# Editing an antibody against a thioredoxin-like protein from candidate division Zixibacteria

The target is a thioredoxin-like fold domain-containing protein from the unclassified candidate division Zixibacteria. It carries a C-P-I-C stretch of the kind many thioredoxin-fold proteins use for redox chemistry.

Target sequence: MARKIEVFTAGCPICTETLELVKSATKDCGCQVMEKRFVDKAYADEAKSYGIKAMPAIVVDGVLVYEGRPERKWAGAMLKL

The binder is an antibody Fv, a heavy and a light variable domain, numbered sequentially along each chain.

Starting binder sequence: VH: EVQLQQSGPVLVKPGASVKISCKASGYDFLYYSIHWVRQSNGKSLEWIGRILPAPDIISYKHNFKDKASLTVDKSSSTAYMELHSLTSEDSAVYYCARTLLDYWGQGTTLTVSS VL: QAVVTQESALTTSPGETVTLTCRSSTGAITELNYVNWVQEKPDHLFTGLIAGTTDRLPGVPARFSGSLIGDKAALTITGAQTEDEAIYFCALYTNPQWVFGGGTKLTVL

Predicted structure:
């Protein structure tokens, strides 16, 4: 199942690692993974519209599923394809 | 309490390989990468590389990509760095540190001597 | 190829406020950068102090603070104590690596 996955990042080490984990978990699903850097005003506004209060944040098909440090089980569960 | 416990000091001859361990406790090992850093003779710190514990995403500084090999054992929450083809210029204290550099191992002194 | 530069040594006295600085060769350090501060005490005891330029890590005494001053990152110790005698490294994050400064040896007399 192809999903649209948005990863909001703030340029931190945890953000970088979260993006790498998401890309690894979705390499075989045909999912669209998009990094949205908070320094871009448009993406900062999108983050506010999702109610994002901590980076990194993961939005799957328009639903905020994670913010802050990912738990391993949580990252896998939210990306269930 | 977060702890990173490294293996003990190592004395080897040039050309040898060594494997340094870094056992993590007090946090969920899978949530954080382990970074490896060395300090030569009290000089500045030099970043070597980083490994995410699952699914083994690894990055090296360019000058270490043929020198170092990073692995993890998830079941024992232990990170490893193997150093290859050692020369006396590899003599240093080697550290593991958690992603944010907040917690560090105690260091492993490597001496490469003929 | 960034080079991160710190003062090589500073001397202060108990109760004084001291500021250590961290400069990058690639340009100004701004709020868009991620700079950490680490303390090295004898013998090889490394402890994180500040993450993300300003955020004090858990358990770190309140006298330590991180900030931006002009184009540099700064570590300020407000009311230095004798146990603060140590070497302080700044580290600039340049995904995926850390670039370390040369360290500042702080002497508290």
């Amino acid at each position: 199942m192809a999903r649209k996955i948005e990863v909001f990042t703030a340029g931190c080490p945890i953000c970088t690692e979260t993006l790498e984990l998401v890309k690894s978990a979705t390499k075989d699903c045909g999912c669209q993974v998009m990094e949205k850097r908070f320094v871009d005003k448009a993406y900062a506004d999108e983050a506010k519209s999702y109610g994002i209060k901590a980076m990194p944040a993961i939005v799957v098909d328009g639903v905020l599923v994670y913010e802050g440090r990912p738990e391993r089980k949580w990252a896998g569960a939210m990306l269930k394809l | 309490e977060v702890q990173l416990q490294q293996s003990g000091p190592v004395l080897v001859k040039p050309g040898a390989s060594v494997k340094i361990s870094c056992k993590a406790s007090g946090y969920d090992f899978l949530y954080y990468s382990i970074h490896w850093v060395r300090q030569s003779n009290g000089k500045s710190l030099e970043w070597i590389g980083r490994i995410l514990p699952a699914p083994d995403i690894i990055s090296y500084k360019h000058n270490f990509k043929d020198k170092a090999s990073l692995t993890v054992d998830k079941s024992s929450s232990t990170a490893y760095m193997e150093l290859h083809s050692l020369t006396s210029e590899d003599s240093a204290v080697y550290y593991c540190a958690r992603t944010l550099l907040d917690y560090w191992g105690q260091g492993t002194t490597l001496t490469v001597s003929s | 190829q960034a080079v991160v530069t710190q003062e090589s040594a500073l001397t202060t006295s108990p109760g004084e406020t001291v500021t250590l600085t961290c400069r990058s060769s690639t340009g100004a350090i701004t709020e868009l950068n991620y700079v950490n501060w680490v303390q090295e005490k004898p013998d090889h005891l490394f402890t994180g102090l500040i993450a993300g330029t300003t955020d004090r890590l858990p358990g770190v005494p309140a006298r330590f603070s991180g900030s931006l001053i002009g184009d540099k990152a700064a570590l300020t110790i407000t009311g230095a104590q004798t146990e603060d005698e140590a070497i302080y490294f700044c580290a600039l994050y340049t995904n995926p690596q850390w670039v370390f400064g040369g360290g500042t040896k702080l002497t508290v007399l």

The site centers on the target's C12 and P13 and the helix after them, where I14, T16, E17, E20, L21 and S24 are exposed. Loops holding V39, P70 and E71 border it. It is therefore a mixed surface: greasy at one end, acidic along the helix. In the starting model, the heavy chain covered the helix and the light chain covered C12, P13 and T16.

The structures are computed, and so is the interface score behind every binding effect described here; none of it was measured. Each round tried its edits on the reference, the best design so far.

## Heavy L100F/light Y34L

Heavy L100, in CDR-H3, packed against the target's I14. Light Y34, in CDR-L1, lay against C12 and P13. The edits gave the first an aromatic ring and took one from the second.

Quick pass on heavy L100F/light Y34L: the pair seems to hurt predicted binding, and by a lot. The reference stayed as it was. The model gave no dependable placement for the variant, so its new contacts can't be read. One possible reason is that leucine lacks the flat ring tyrosine offered to C12 and P13, but the two edits weren't separated.

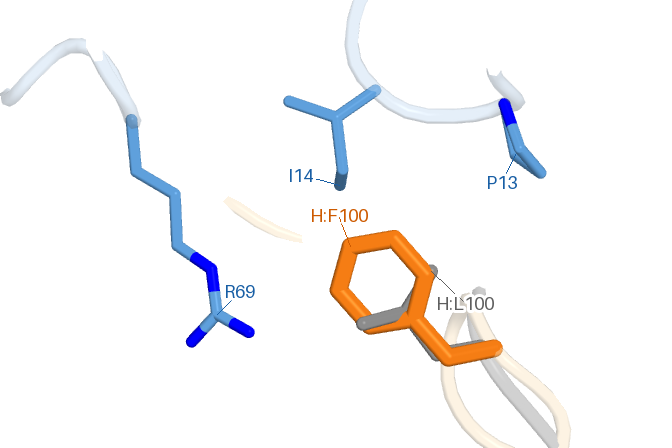
Close-up of heavy L100F, laid onto the earlier design's pose, with the old side chain in gray, the new one in orange and target residues P13, I14 and R69 in blue. The close-ups each come from a single predicted structure, whose polar contacts are dashed; a bond that most other predictions lack is treated as absent in the text.

## Heavy L52Y/light Y93H

Heavy L52, in CDR-H2, packed on the target's E17 and L21. Light Y93, in CDR-L3, touched C12 and P13 and hydrogen-bonded to T16. Here, leucine became a larger, polar-tipped aromatic, and tyrosine became histidine.

My guess is that heavy L52Y/light Y93H weakens binding, with a large predicted loss. The reference was kept. Again the modelled complex was too uncertain to show what the new residues touched. Tyrosine's extra bulk at heavy 52 may have been hard to fit against the helix, though histidine at light 93 could equally be to blame.

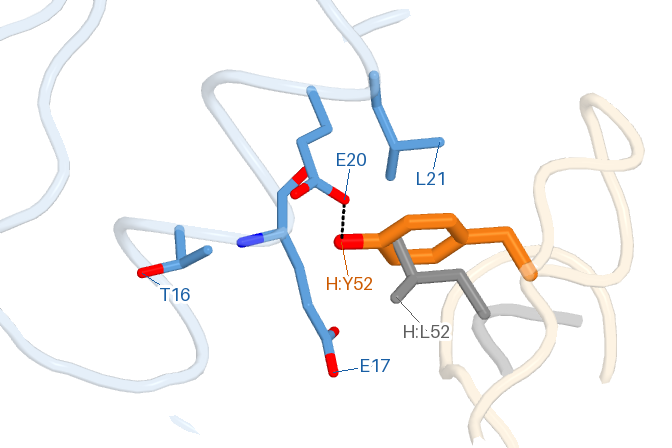
Close-up of heavy L52Y with target residues T16, E17, E20 and L21.

## Heavy Y32R/light Y93I

Heavy Y32, in CDR-H1, made only slight contact with the target's E17. Light Y93 still had its contacts with C12 and P13 and its hydrogen bond to T16. One edit brought in a positive charge; the other swapped an aromatic for a branched, greasy side chain.

Summary for heavy Y32R/light Y93I: a neutral change in predicted binding, so the reference stayed put. R32 packed on I14 and P70 and hydrogen-bonded to P70's backbone. I93 kept its packing on P13 but lost C12 and the bond to T16. Heavy Y31 gained L21, while heavy L52 lost E17. The arginine's new contacts may have offset what isoleucine gave up.

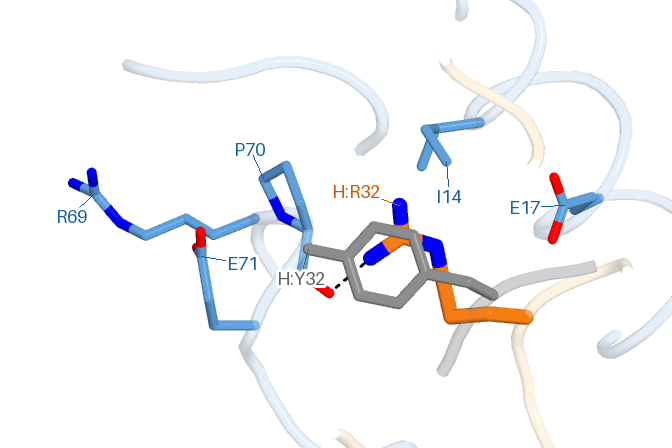
Close-up of heavy Y32R with target residues I14, E17, R69, P70 and E71.

## Heavy Y32H/S33P/L52E/light Y93E

Three heavy-chain edits joined one in the light chain. Y32 grazed E17, while S33, also in CDR-H1, hydrogen-bonded to E17 through both its backbone and its side chain. L52 packed on E17 and L21, and light Y93 held C12, P13 and T16.

Here is the call for heavy Y32H/S33P/L52E/light Y93E: predicted binding is down, sharply. The reference was unchanged. No trustworthy arrangement emerged for the variant. Charge is a plausible factor, since E52 would put a negative side chain near the target's acidic E17 and E20. With four edits at once, that can't be confirmed.

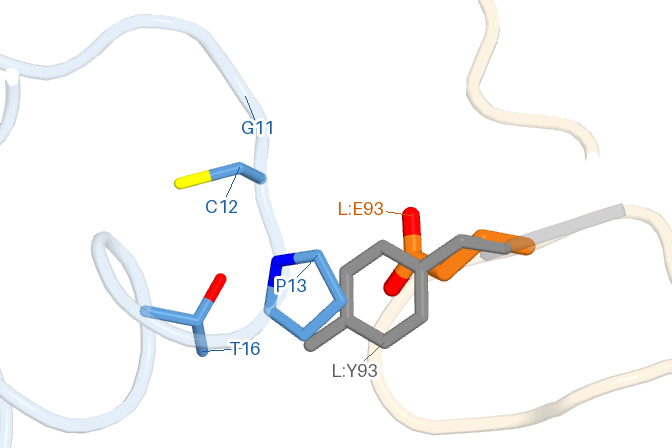
Close-up of light Y93E, laid onto the earlier design's pose, with target residues G11, C12, P13 and T16.

## Heavy Y32F/light Y93L

Both edits replaced a tyrosine with something greasier. Heavy Y32 had little contact beyond a brush with E17, while light Y93 packed on C12 and P13 and hydrogen-bonded to T16.

Quick pass on heavy Y32F/light Y93L: it seems to hurt binding badly, as predicted, and the reference carried on. The variant's position was left unresolved. Leucine can't replace tyrosine's hydrogen bond, but neither could isoleucine in the earlier neutral pair, so that loss alone doesn't explain the result.

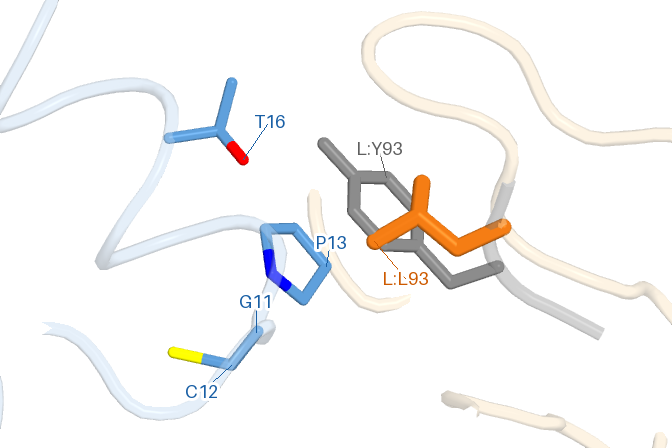
Close-up of light Y93L with target residues G11, C12, P13 and T16.

## Heavy S33K/light N95R

Heavy S33 made its two kinds of hydrogen bond to E17. Light N95, in CDR-L3, packed on T16. Both small polar residues became long, positively charged ones.

My guess is that heavy S33K/light N95R weakens binding, again with a large predicted drop. The reference survived. There was no reliable pose to inspect. Positive charge might have been expected to suit E17, so size is the likelier problem: both new side chains are much longer than the ones they replaced.

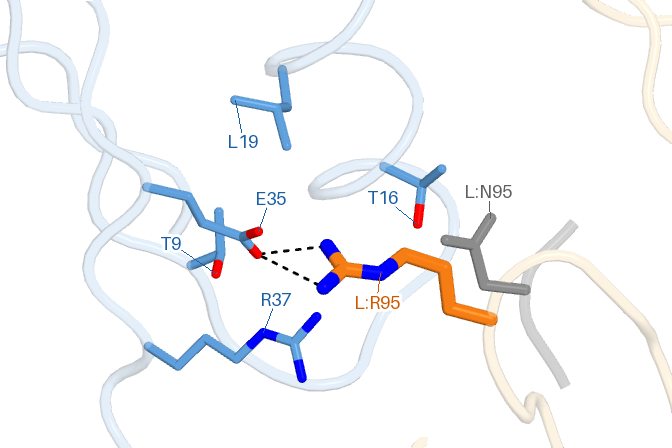
Close-up of light N95R with target residues T9, T16, L19, E35 and R37.

## Heavy Y31W/light Y93D

Heavy Y31, in CDR-H1, packed on the target's R72. Light Y93 again supplied contacts to C12, P13 and T16. Tryptophan enlarged the first aromatic, and aspartate replaced the second with a short, charged side chain.

Summary for heavy Y31W/light Y93D: a setback, and a large one by prediction. The reference remained. The model couldn't settle where the variant sat. Aspartate is a poor match for the greasy surface of P13, which may have mattered, but tryptophan's share is unknown.

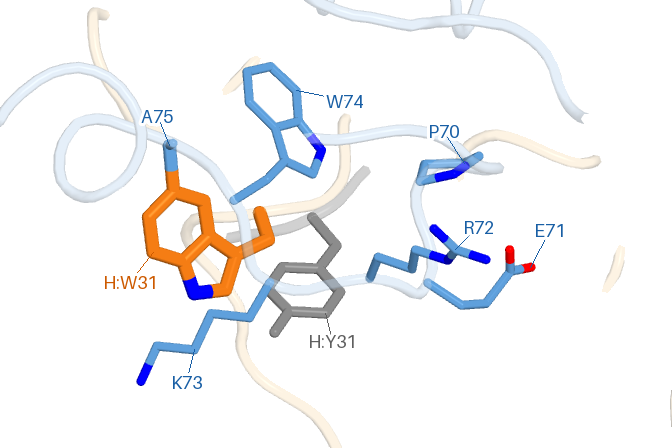
Close-up of heavy Y31W with target residues P70, E71, R72, K73, W74 and A75.

## Light N95Q/Q97R

Both edits fell in CDR-L3. N95 packed on T16, while Q97 had no steady contact with the target. Glutamine is one carbon longer than asparagine, and arginine added a positive charge.

Here is the call for light N95Q/Q97R: predicted binding is up, and this variant became the new reference. Q95 still packed on T16, and R97 still had no steady contact. Heavy T99 even lost its packing on I14. The listed contacts don't account for the gain, and the two edits can't be told apart.

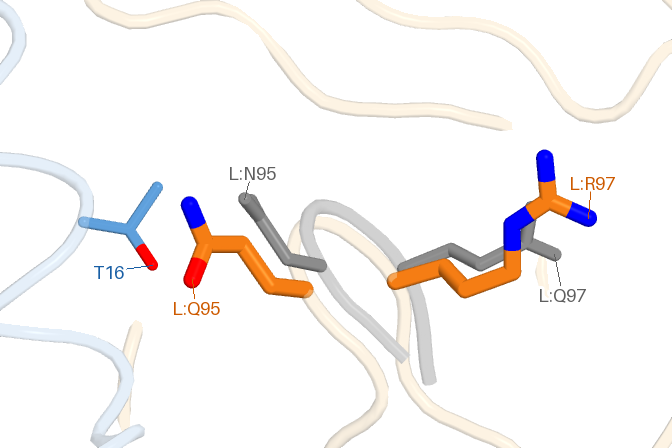
Close-up of light N95Q/Q97R with target residue T16.

## Heavy Y32T/T99S

In the new reference, heavy Y32 packed on the target's R69. Heavy T99, in CDR-H3, packed on P13 and E17 and hydrogen-bonded to E17. Both edits made the side chain smaller.

Quick pass on heavy Y32T/T99S: it seems to help binding, according to the prediction, and both edits were carried forward. T32 only grazed E17. S99 kept the hydrogen bond to E17 without the packing, and heavy S33 now packed on E17. Heavy Y31 lost R72, and L100 lost P13. Keeping a hydrogen-bonding group at 99 probably helped preserve the E17 contact, but the contacts don't explain the overall gain.

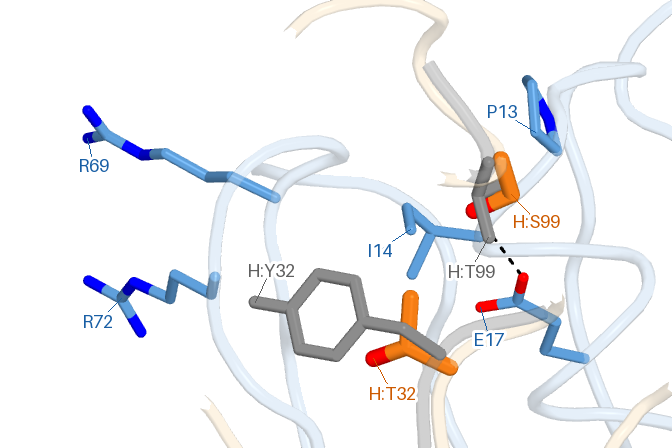
Close-up of heavy Y32T/T99S with target residues P13, I14, E17, R69 and R72.

## Heavy D28W/S33P

Heavy D28, in CDR-H1, lightly touched the target's K73 and W74. S33 hydrogen-bonded to E17 through backbone and side chain, and packed on it too. The edits brought in a large aromatic and a proline.

My guess is that heavy D28W/S33P weakens binding, with a large predicted loss, so the reference held. This time there were contacts to read. W28 only skimmed R72. P33 still packed on E17 but made neither hydrogen bond. L100 exchanged I14 for P13, Y31 lost L21, and L52 lost E17. The missing polar contacts to E17 are a reasonable suspect.

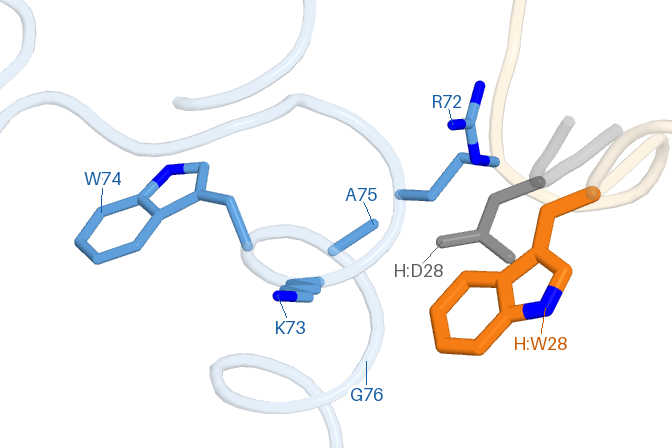
Close-up of heavy D28W with target residues R72, K73, W74, A75 and G76.

## Heavy Y31I/L52A/S99M/light Y34L

Heavy Y31 now packed on L21, W74 and L79, and L52 on E17, E20 and L21. S99 hydrogen-bonded to E17, and light Y34 covered C12 and P13. All four positions received nonpolar, non-aromatic side chains.

Summary for heavy Y31I/L52A/S99M/light Y34L: a setback, predicted to be large. The reference didn't move. The variant had no well-defined placement. Methionine can't offer serine's side-chain hydrogen bond, and alanine has less surface for packing than leucine. Either could have contributed.

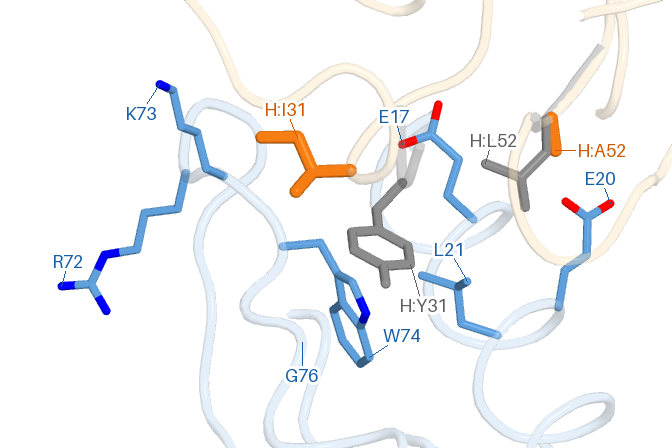
Close-up of heavy Y31I/L52A, laid onto the earlier design's pose, with target residues E17, E20, L21, R72, K73, W74 and G76.

## Heavy G26A/Y31L/R50E/L100G

G26, in CDR-H1, had no steady target contact. Y31 packed on L21, W74 and L79; R50, in CDR-H2, formed a salt bridge with E20; and L100 packed on I14. The R50 edit reversed a charge, and the L100 edit removed a side chain.

Here is the call for heavy G26A/Y31L/R50E/L100G: predicted binding is down by a wide margin, leaving the reference in place. A26 made no steady contact, L31 packed on L21 and E71, and G100 barely reached P13. E50 lost the salt bridge. D28 gained a hydrogen bond to R72's backbone, while heavy R98 came near the target's like-charged R69. Losing R50's attraction to E20 is a likely contributor, though not an isolated one.

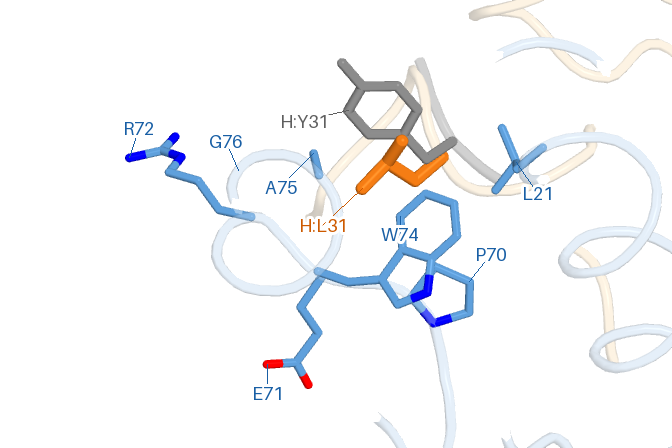
Close-up of heavy Y31L with target residues L21, P70, E71, R72, W74, A75 and G76.

## Heavy T32H/light Y93V

Heavy T32 lightly touched E17. Light Y93 packed on G11, C12 and P13 and hydrogen-bonded to T16. Histidine added a ring in the heavy chain, and valine removed one from the light.

Quick pass on heavy T32H/light Y93V: it seems to hurt binding, with a large predicted decline. The reference stood. The model offered no firm view of the new contacts. Valine is smaller than tyrosine and would probably cover less of the C12 and P13 surface, but histidine may also have played a part.

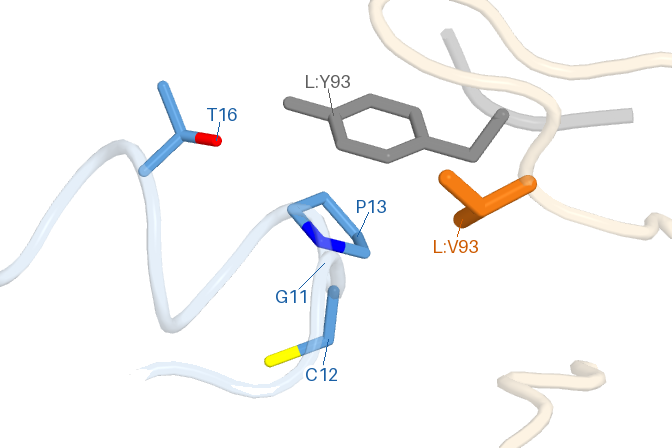
Close-up of light Y93V with target residues G11, C12, P13 and T16.

## Heavy G26A/light Y34F

Heavy G26 still had no steady contact, and light Y34 packed on C12 and P13. Phenylalanine kept the ring at light 34 but removed its hydroxyl.

My guess is that heavy G26A/light Y34F leaves binding unchanged, since the predicted difference was negligible. The reference was retained. F34 kept both contacts, and A26 made none. Heavy D28 came close to the like-charged E71, and L100 lost I14. The preserved aromatic packing probably explains why so little changed at light 34.

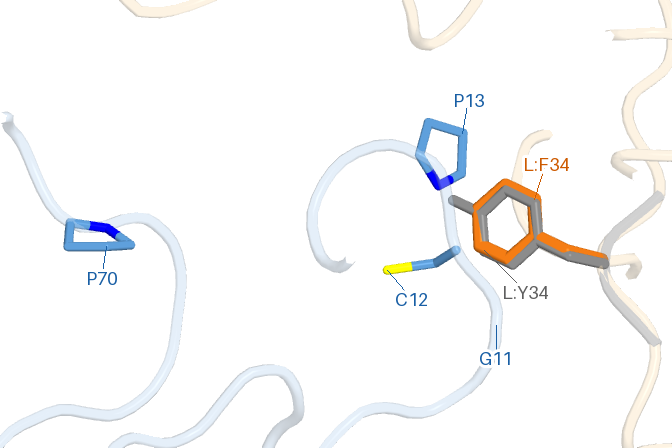
Close-up of light Y34F with target residues G11, C12, P13 and P70.

## Heavy Y31Q/I57T/light L57F/Q95N

Heavy Y31 packed on L21, W74 and L79, and heavy I57, in CDR-H2, packed on E20. Light L57, in CDR-L2, had no steady contact, while light Q95 packed on T16. The last edit restored the asparagine of the starting design.

Summary for heavy Y31Q/I57T/light L57F/Q95N: an improvement in predicted binding, and all four edits entered the new reference. Q31 kept only L21, T57 still packed on E20, and F57 made no steady contact. N95 packed on T16 and also hydrogen-bonded to it. L100 gained P13, while heavy P55 lost S24. The added polar contact at T16 may have helped, but no single edit can claim the gain.

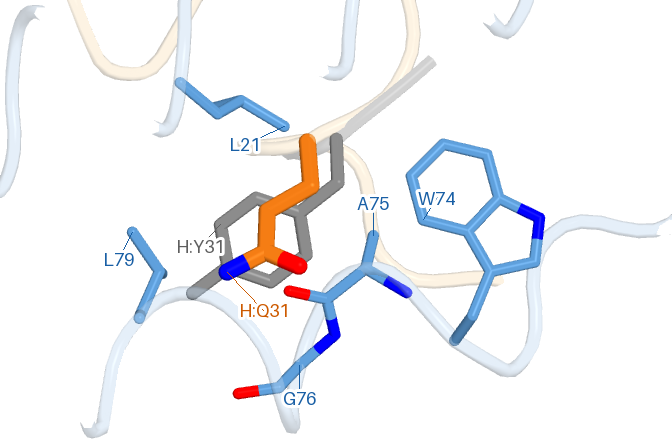
Close-up of heavy Y31Q with target residues L21, W74, A75, G76 and L79.

## Heavy R50Y/L52F/P55L/light Y34D

Three edits fell in CDR-H2. R50 formed the salt bridge with E20, L52 packed on E17, E20 and L21, and P55 lightly touched L21 and S24. Light Y34 packed on C12 and P13.

Here is the call for heavy R50Y/L52F/P55L/light Y34D: binding is down, with a large predicted loss. The reference was left alone. The variant's contacts couldn't be assigned with confidence. Tyrosine carries no positive charge to pair with E20, and aspartate is a poor stand-in for a ring against P13. Both are plausible causes among four edits.

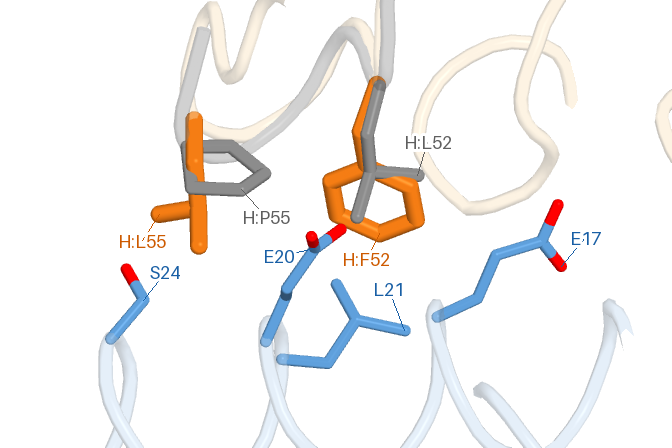
Close-up of heavy L52F/P55L, laid onto the earlier design's pose, with target residues E17, E20, L21 and S24.

## The final design

The best design was the one from the heavy Y31Q/I57T/light L57F/Q95N round, predicted to bind far better than the start. It differs from the start by heavy Y31Q, Y32T, I57T and T99S and light L57F and Q97R; light 95 is asparagine again.

Final binder sequence: VH: EVQLQQSGPVLVKPGASVKISCKASGYDFLQTSIHWVRQSNGKSLEWIGRILPAPDTISYKHNFKDKASLTVDKSSSTAYMELHSLTSEDSAVYYCARSLLDYWGQGTTLTVSS VL: QAVVTQESALTTSPGETVTLTCRSSTGAITELNYVNWVQEKPDHLFTGLIAGTTDRFPGVPARFSGSLIGDKAALTITGAQTEDEAIYFCALYTNPRWVFGGGTKLTVL

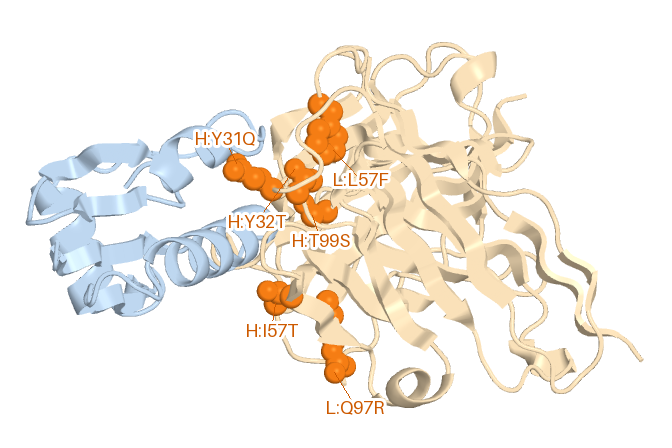
The whole final complex, with the target in pale blue, the binder in pale orange and the side chains that differ from the start as orange spheres.

## What this target wants from a binder

On the acidic helix, the predictions favor positive charge and small polar groups. Heavy R50 pairs with E20, and S33 and S99 hydrogen-bond to E17. Replacing R50 with glutamate or tyrosine, or S33 with proline or lysine, always came with large predicted losses, though always alongside other edits. Heavy L52 fits the same pattern: its leucine packs on E17, E20 and L21, and no tested replacement, whether larger, smaller or charged, appeared in a successful combination.

Around C12 and P13, the predictions favor an aromatic at light 34. Phenylalanine was tolerated, while the combinations with leucine or aspartate fared badly. Light Y93 adds packing and a bond to T16. Isoleucine was tolerated there once, beside heavy Y32R, so tyrosine looks preferred rather than essential. At light 95, a modest polar side chain suits T16. Heavy L100 is best kept as a greasy contact for P13, I14 and P70.

The edge is more forgiving. Heavy 31 and 32 accepted smaller polar residues in improved designs, so large aromatics aren't required there. The main things to avoid are negative charge facing E17 and E20, and loss of the ring at light 34. Since most edits were tested together, these are leads for single-edit tests, not settled rules.